# Editing a minibinder against the UPF0235 protein BHW56_01470

A phenylalanine on one of the target's strands lent an aromatic ring to a site otherwise made largely of aliphatic, small polar and charged residues. The target was the UPF0235 protein BHW56_01470 from Alphaproteobacteria, or possibly one domain of it, and the binder was a helical minibinder of 84 residues. Structures and changes in binding alike were computed, not measured.

Target sequence: MFYDTVAEGYVLRIRVTPNASKCGVSGTFSDSIGAVFLKISLISVPEKGKANQELIKYLAKTLHENKGSFSLLSGETDRCKKIFLQTAHSPETEEKLRQMEKMS

Starting binder: HSFSRAEISREIRKFMRKIMRRIRKEIRKNGGSKAAIKKLKKEAFREFKRELRKVLKDSEYDDEIILMFINEFFELFREIEREQ

Predicted structure:
């Protein structure tokens, strides 16, 4: 799975593809040690911060969470990113996360 | 691998302990209302995230360390909340 449950929220593993023709989930990616990332295409060019801002906006909209609930933990300039979603654990949120993985 | 998980973990844990000691001192000095503690928690977590990004910039262990230390951070903060 591309997410893990932690205290006060979830950690998401995301691989971005910037400069795409459309925004959205485009599959999954497994790295060399078997960690699963959700692939997300973004329209933004790969300039500092623009892709990260578009990614958080997309996640907030898709998961029905405030943008302020998301923060980048690693991968500021990398396509493989770790994002913290600070929200109460709920079956609804976890179902939405699982549905995102199935979109791929 | 260039840095050990133990070395990285030691640095992050030292930083967390420093933050928590500072928070306890602030609460003793200025009082521990729910609003004050909530503000301190938000500020401390922001500082902690910044340190995580700095320490883990080139680390191959970032996934496991991120999960572990987010859980540890909030556990340590819950201890502070229980003391009030």
């Amino acid at each position: 799975m591309f997410y893990d449950t932690v205290a006060e929220g979830y950690v998401l593993r995301i691989r971005v593809t910037p400069n795409a023709s459309k925004c959205g989930v485009s599959g999954t990616f497994s790295d060399s040690i078997g960690a699963v990332f959700l692939k997300i295409s973004l329209i933004s060019v790969p300039e500092k911060g623009k892709a990260n801002q578009e990614l958080i906006k997309y996640l907030a909209k898709t998961l029905h969470e405030n943008k302020g609930s998301f923060s980048l933990l690693s991968g500021e300039t990398d396509r493989c990113k770790k994002i913290f979603l600070q929200t109460a654990h709920s079956p609804e949120t976890e179902e939405k996360l699982r549905q995102m993985e199935k979109m791929s | 691998h260039s840095f050990s998980r133990a070395e990285i973990s030691r640095e992050i844990r030292k930083f967390m302990r420093k933050i928590m000691r500072r928070i306890r001192k602030e609460i003793r000095k200025n009082g521990g209302s729910k609003a004050a503690i909530k503000k301190l928690k938000k500020e401390a977590f922001r500082e902690f995230k910044r340190e995580l990004r700095k320490v883990l910039k080139d680390s191959e262990y970032d996934d496991e360390i991120i999960l572990m230390f987010i859980n540890e951070f909030f556990e340590l903060f819950r201890e502070i909340e229980r003391e009030q």

In the starting model, F45 of binder helix 2 and I70 and F74 of helix 3 met that ring, target F84. Binder I66, L67 and I70 together covered target V6, V11 and L73. Around them, binder K41, D62 and D63 formed salt bridges with target E8, K82 and R13, respectively. Each step edited the baseline, meaning the best design up to that point.

## Step 1: L67R, F74Y and R78K

The predicted affinity of the L67R, F74Y and R78K variant decreased sharply. On helix 3, R67 gained a salt bridge with target D4 but lost the leucine's contact with V11. Y74 no longer reached target F84, K78 gave up a marginal contact with A7, and binder I70 lost target L73. The new charge pair apparently could not offset the lost nonpolar packing.

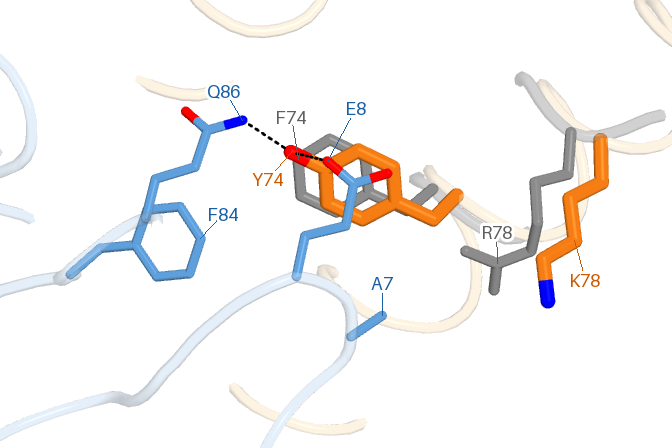
F74Y and R78K near target A7, E8 and F84, with old side chains gray, new ones orange and target residues blue. In every panel, a dashed line is a polar contact in that particular model; a bond that most other predictions lack is treated as absent in the text.

## Step 2: K41N, F45I and I70L

Prediction placed K41N, F45I and I70L far below the baseline, with no reliable docking arrangement. On helix 2, the edits removed the charge paired with target E8 and a ring lying against F84. On helix 3, they reshaped the side chain spanning target V6, L73 and F84. Any of these could have contributed.

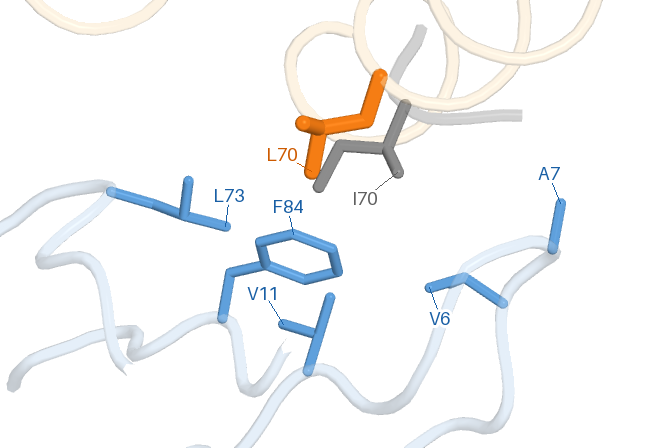
I70L beside target V6, L73 and F84.

## Step 3: F45Y, I66K and L67V

With F45Y, I66K and L67V, the binder was expected to bind much less strongly, and its placement was uncertain. I66 on helix 3 had touched target V11, L73 and K82, so a lysine there would bring charge to nonpolar residues and to another lysine. That was a plausible liability, though inseparable from the added hydroxyl at 45 and the shorter side chain at 67.

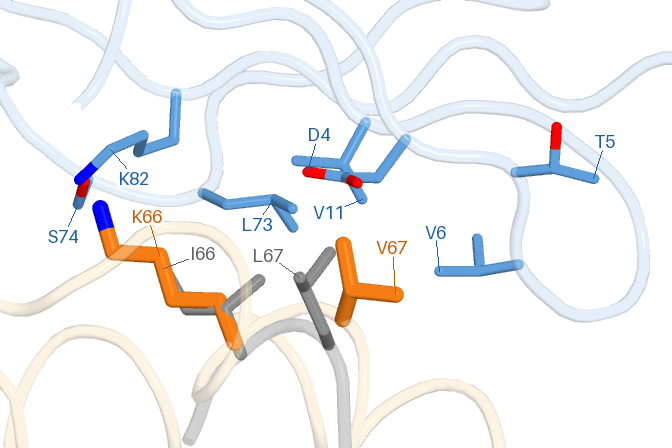
L67V and I66K near target V6, V11, L73 and K82, with the variant laid onto the earlier design's pose.

## Step 4: R53N, L67Y and R78D

For predicted binding, R53N, L67Y and R78D were very harmful. N53 on helix 2 still touched target L73 but lost the hydrogen bond to the L72 backbone. Y67 kept the leucine's partners and added hydrogen bonds to target D4 and R13, while D78 made no lasting contact. Binder I70 lost target L73 and binder N71 lost its packing against V6, suggesting that helix 3 sat less snugly.

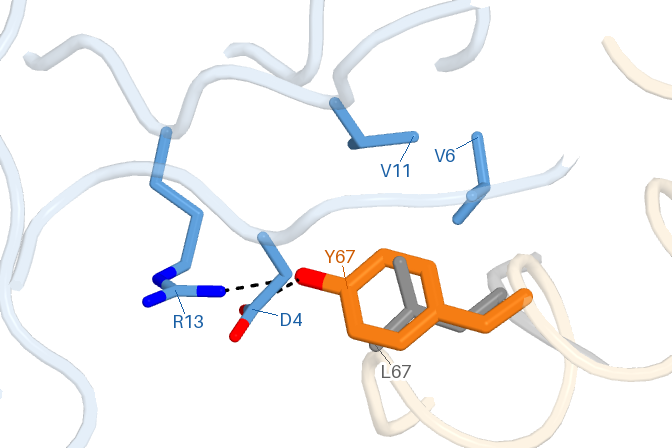
L67Y among target D4, V6, V11 and R13.

## Step 5: R53N, I66M and I70T

R53N, I66M and I70T appeared strongly detrimental to modelled binding, and no dependable complex emerged. Threonine at 70 would place a smaller, polar group against target V6, L73 and F84, which may have mattered. However, the neighboring I66 also became more flexible, and R53 lost its long reach.

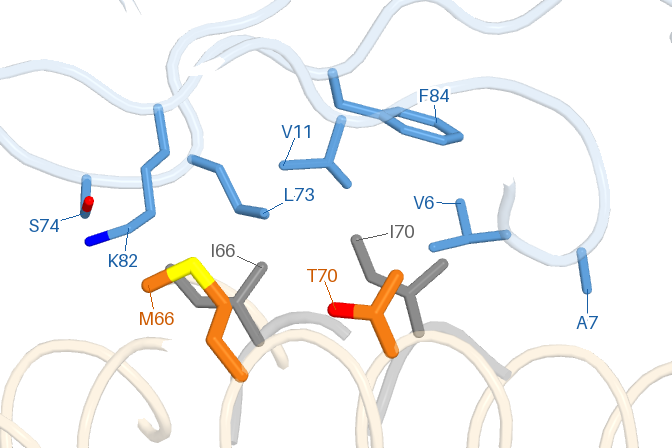
I66M and I70T near target V11, L73 and F84.

## Step 6: K49Q, R53S and F74Y

The K49Q, R53S and F74Y variant's computed affinity decreased. On helix 2, Q49 traded a hydrogen bond with target S71 for one to the L72 backbone, which S53 no longer bonded. S53 only grazed target L73. Y74 retained target A7, E8 and F84 this time, so tyrosine did not inevitably break the ring contact.

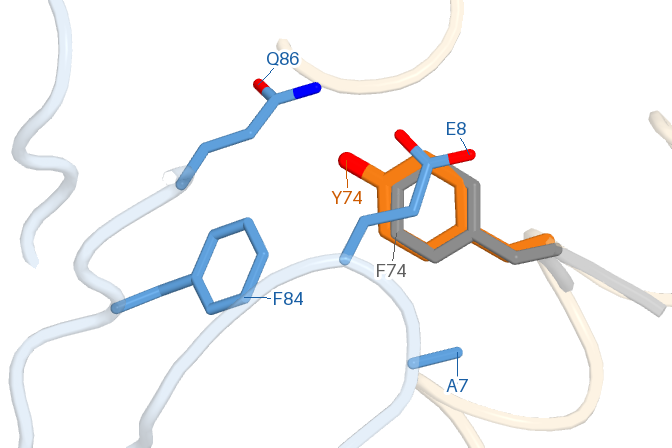
F74Y beside target A7, E8 and F84.

## Step 7: K14R, R53A and L67T

K14R, R53A and L67T ranked below the baseline in predicted binding. Position 14, on helix 1, stayed off the interface. A53 lost the bond to the target L72 backbone, and T67 kept V6 but lost D4 and V11. Binder D63 packed more closely against target R13, but the two shortened side chains probably gave up more than this returned.

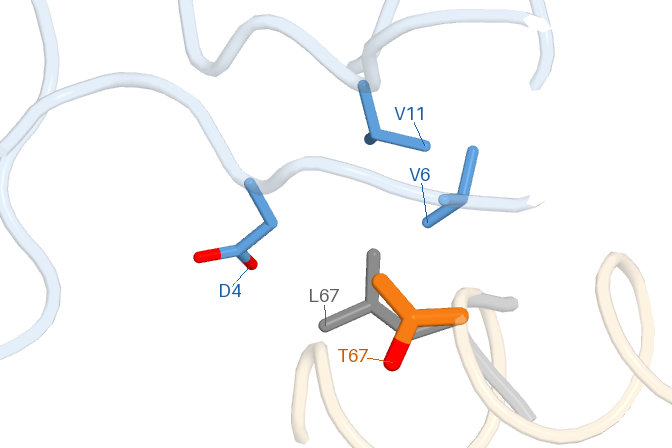
L67T near target D4, V6 and V11.

## Step 8: F45L, D63E and N71Q

Edited by F45L, D63E and N71Q, the binder was predicted to bind far less strongly and could not be placed reliably. Besides removing a ring from beside target F84, the edits lengthened two polar residues of helix 3, which had bonded target R13 and the A7 backbone. Such bonds depend on distance, so preserving the functional groups may not have sufficed.

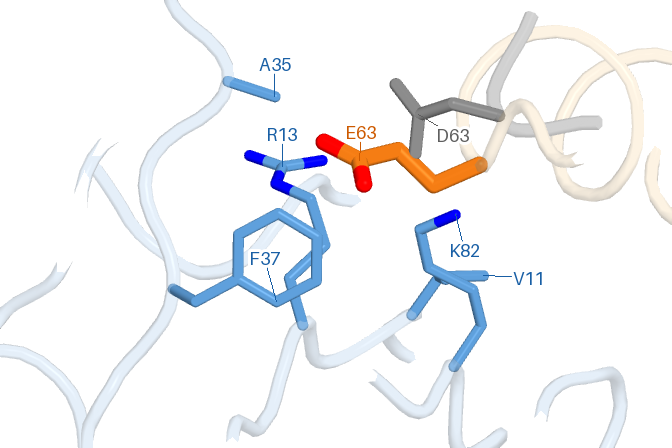
D63E near target R13 and K82, with the variant laid onto the earlier design's pose.

## Step 9: F45Q, F74L and R78E

For modelled binding, F45Q, F74L and R78E were severely harmful, leaving the complex ill defined. Both binder rings that had contacted target F84 were gone. Their loss seemed a likelier cause than the charge reversal at 78, which had only brushed target A7.

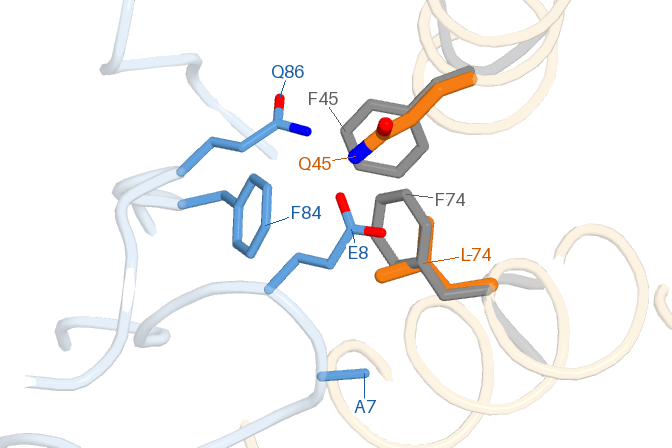
F74L and F45Q near target E8 and F84, with the variant laid onto the earlier design's pose.

## Step 10: F74L

F74L alone appeared highly detrimental to predicted binding, again without a trustworthy docking arrangement. The phenylalanine on helix 3 had bridged target A7, E8 and F84. Leucine was also nonpolar, so the ring's size and flat face probably mattered. This edit could by itself have accounted for the previous step.

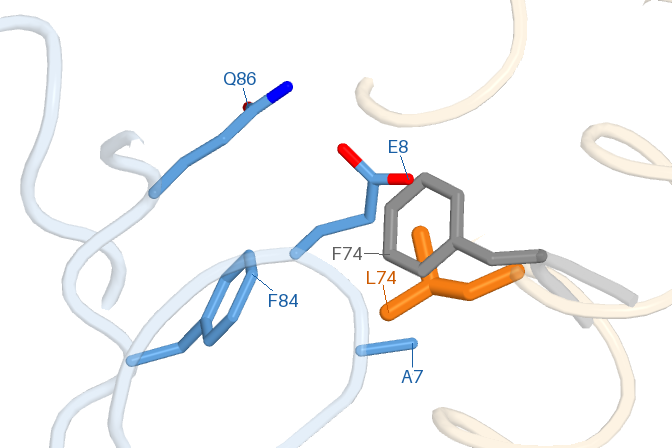
F74L beside target A7, E8 and F84.

## Step 11: K49A

The K49A variant's predicted affinity increased, and it became the baseline. The lysine on helix 2 had hydrogen-bonded target S71 and lain against S71 and L73, whereas alanine only skimmed that strand. Binder F45 now reached both residues, and binder R53 gained a salt bridge with target E76, although binder N71 lost its packing against V6. Removing a long side chain probably let its neighbors settle onto the target.

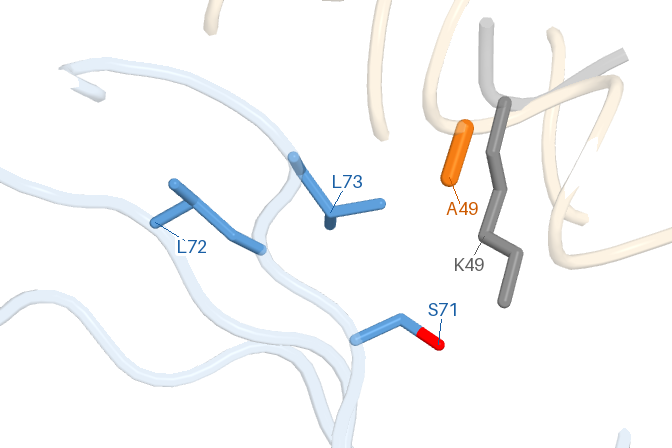
K49A facing target S71, L72 and L73.

## Step 12: K41N, R53Q and D62N

The computation put K41N, R53Q and D62N below the new baseline. N41 lost the salt bridge with target E8. Q53 kept its contacts with L72 and L73 but lost the bridge to E76. In the loop before helix 3, N62 gave up a by-then faint contact with target K82. Losing charge pairs at the rim was a reasonable explanation.

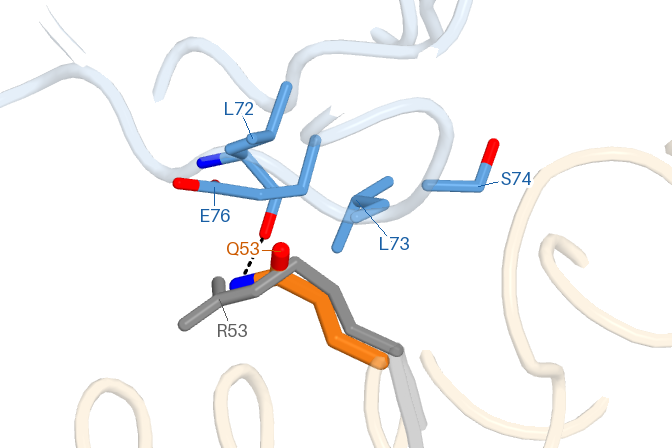
R53Q near target L72, L73 and E76.

## Step 13: K41R, F45T and R78I

Given K41R, F45T and R78I, the binder was expected to bind much less strongly. R41 preserved the bridge to target E8, and I78 stayed clear of the target. T45 touched target F84 and Q86 but not S71 or L73, and binder I70 also lost L73. Poorer coverage of that leucine may have contributed.

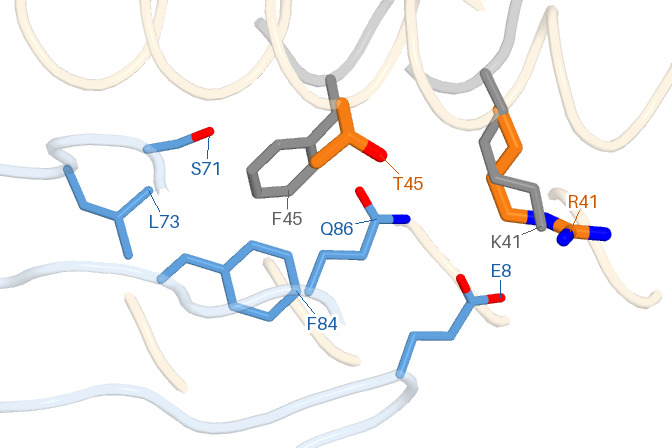
F45T and K41R near target E8, L73 and F84.

## Step 14: D62E, I66L and F74R

For computed binding, D62E, I66L and F74R were very harmful, and no credible complex formed. The first two were conservative changes near target K82. Arginine at 74 might have paired with target E8, but it removed the ring whose loss had already proved costly in step 10.

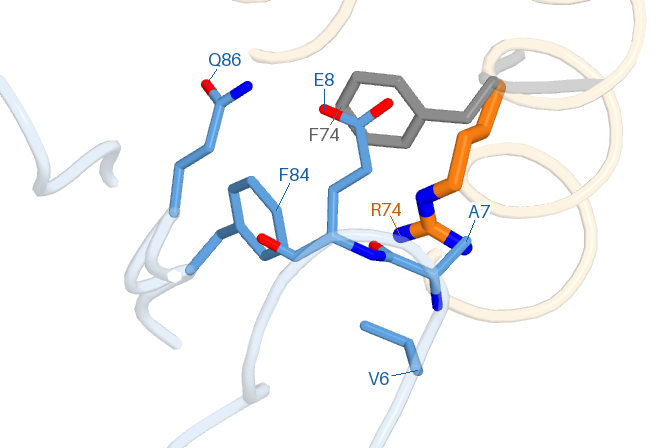
F74R near target A7, E8 and F84, with the variant laid onto the earlier design's pose.

## Step 15: F45V, R53L and I66V

F45V, R53L and I66V together appeared inconsequential for predicted binding, and the baseline stood. V45 contacted target F84 and Q86, losing S71 and L73 as threonine had. L53 exchanged the arginine's polar bonds for packing against target L72, S74 and E76, while V66 retained K82. A ring at 45 was thus dispensable in this combination, although the contacts did not clearly explain why.

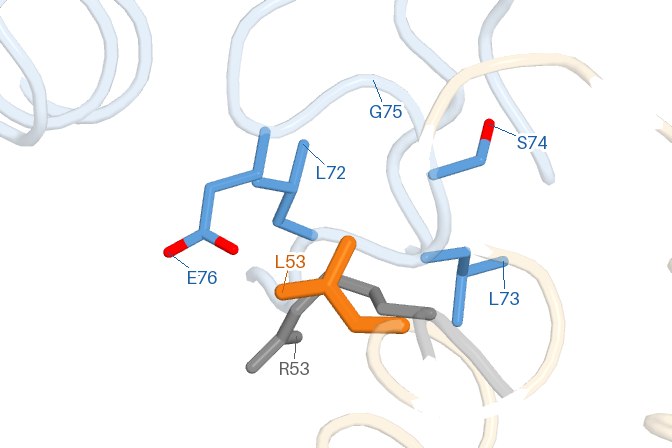
R53L against target L72, S74 and E76.

## Step 16: R53M

The R53M variant's modelled affinity decreased steeply. Methionine lay against target L72, L73 and E76 but made neither the backbone hydrogen bond nor the salt bridge. Binder F45 also lost target S71 and L73. Because the leucine variant had tolerated similar losses, the missing bonds were at most a partial explanation.

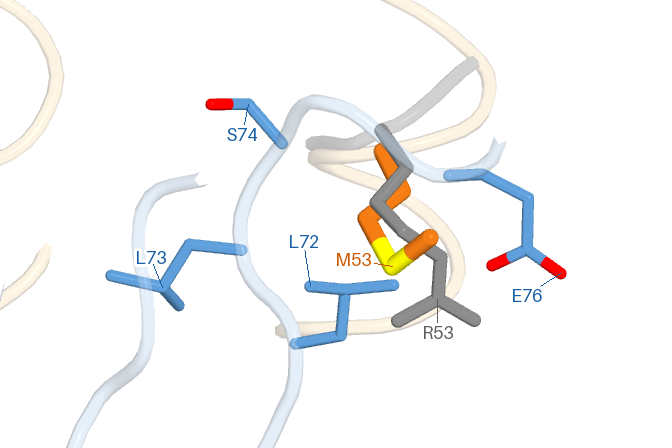
R53M beside target L72, L73 and E76.

## Step 17: K42R, R46K and Y61D

Prediction placed K42R, R46K and Y61D above the baseline, and all three were carried forward. None of these positions had held a stable target contact. On helix 2, K46 now hydrogen-bonded the backbone of target G68 and F70, as suits an amino group near carbonyl oxygens, and R42 grazed G68 and S69. In the loop, D61 met target I33. The wider footprint probably helped, though no edit was isolated.

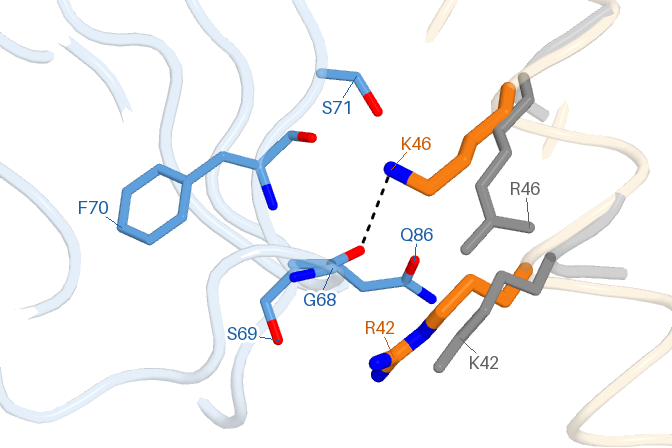
R46K and K42R near target G68, S69 and F70.

## Step 18: F45W, L52I and L67I

With F45W, L52I and L67I, the binder was predicted to bind more strongly, and this variant became the baseline. W45 kept target S71, L73 and F84 and added a hydrogen bond to S71, which phenylalanine's side chain could not offer. I52 on helix 2 firmed up a slight contact with target L73, while I67 kept D4 and V6 but lost V11.

Nearby, binder L56 met target S74, binder K57 made a backbone-to-backbone hydrogen bond with G75, and binder D58 packed against G75. The end of helix 2 and the following loop seemed to have closed onto the target, with credit belonging to the edits as a set.

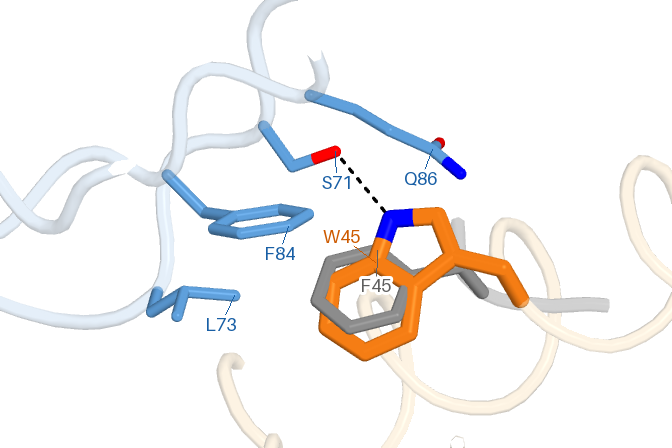
F45W among target S71, L73 and F84.

## Step 19: K25G, A36D and R53M

For predicted binding, K25G, A36D and R53M were inconsequential, and they were not retained. Positions 25 and 36, on helices 1 and 2, stayed away from the target. M53 lost the bridge to target E76 and lay against L72, L73 and E76, much as in step 16. The milder outcome suggested that the enlarged interface relied less on R53, although the accompanying edits could have played a part.

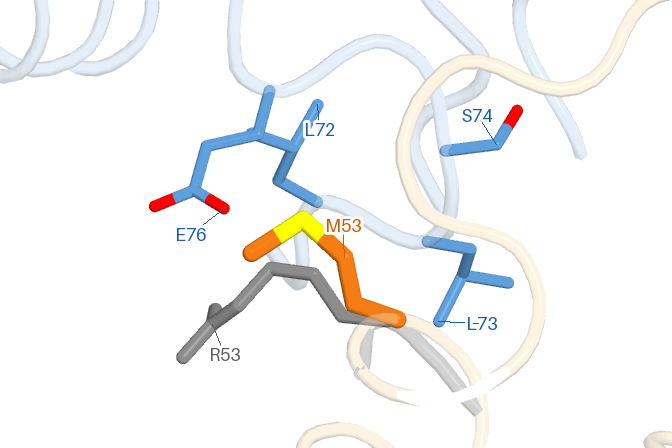
R53M near target L72, L73 and E76.

## The resulting design

The best design came from step 18 and carried K42R, F45W, R46K, K49A, L52I, Y61D and L67I. Its interface was confidently modelled, and its predicted binding far exceeded that of the start.

Final binder: HSFSRAEISREIRKFMRKIMRRIRKEIRKNGGSKAAIKKLKREAWKEFAREIRKVLKDSEDDDEIIIMFINEFFELFREIEREQ

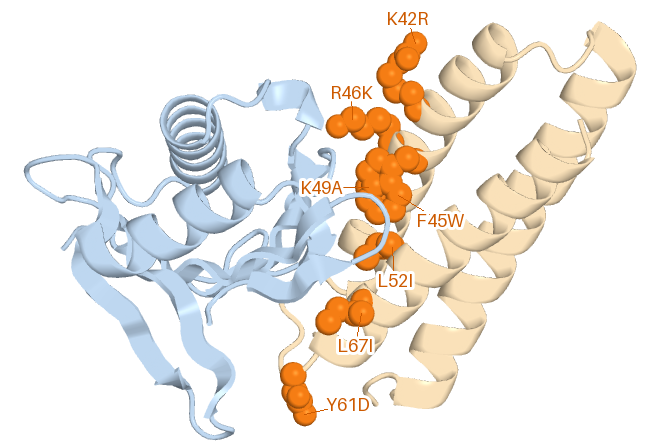
The whole final complex, with the target pale blue, the binder pale orange and side chains that differ from the start shown as orange spheres.

## What this target wants from a binder

The predictions favored nonpolar coverage of target V6, V11, L73 and F84, supplied by binder W45, I52, I66, I67, I70 and F74. Phenylalanine at 74 had the clearest support. Position 45 accommodated tryptophan, with a hydrogen bond to target S71, though valine was tolerated in one combination. Alanine was preferred to lysine at 49, probably because it left room for its neighbors.

At the rim, the favored design paired binder K41 with target E8, R53 with target E76, and D62 and D63 with target K82, with D63 also reaching R13. It engaged the target backbone through binder K46 at G68, N71 at A7, and K57 and D58 along the loop from G75 to D78. Arginine was the safer choice at 53, where tolerance for nonpolar replacements varied with context.

The predictions argued against removing the ring at 74 and, from combined edits only, against polar or charged residues at 45, 66, 67 and 70. New hydrogen bonds or salt bridges did not rescue variants that lost packing on the target's nonpolar strand residues.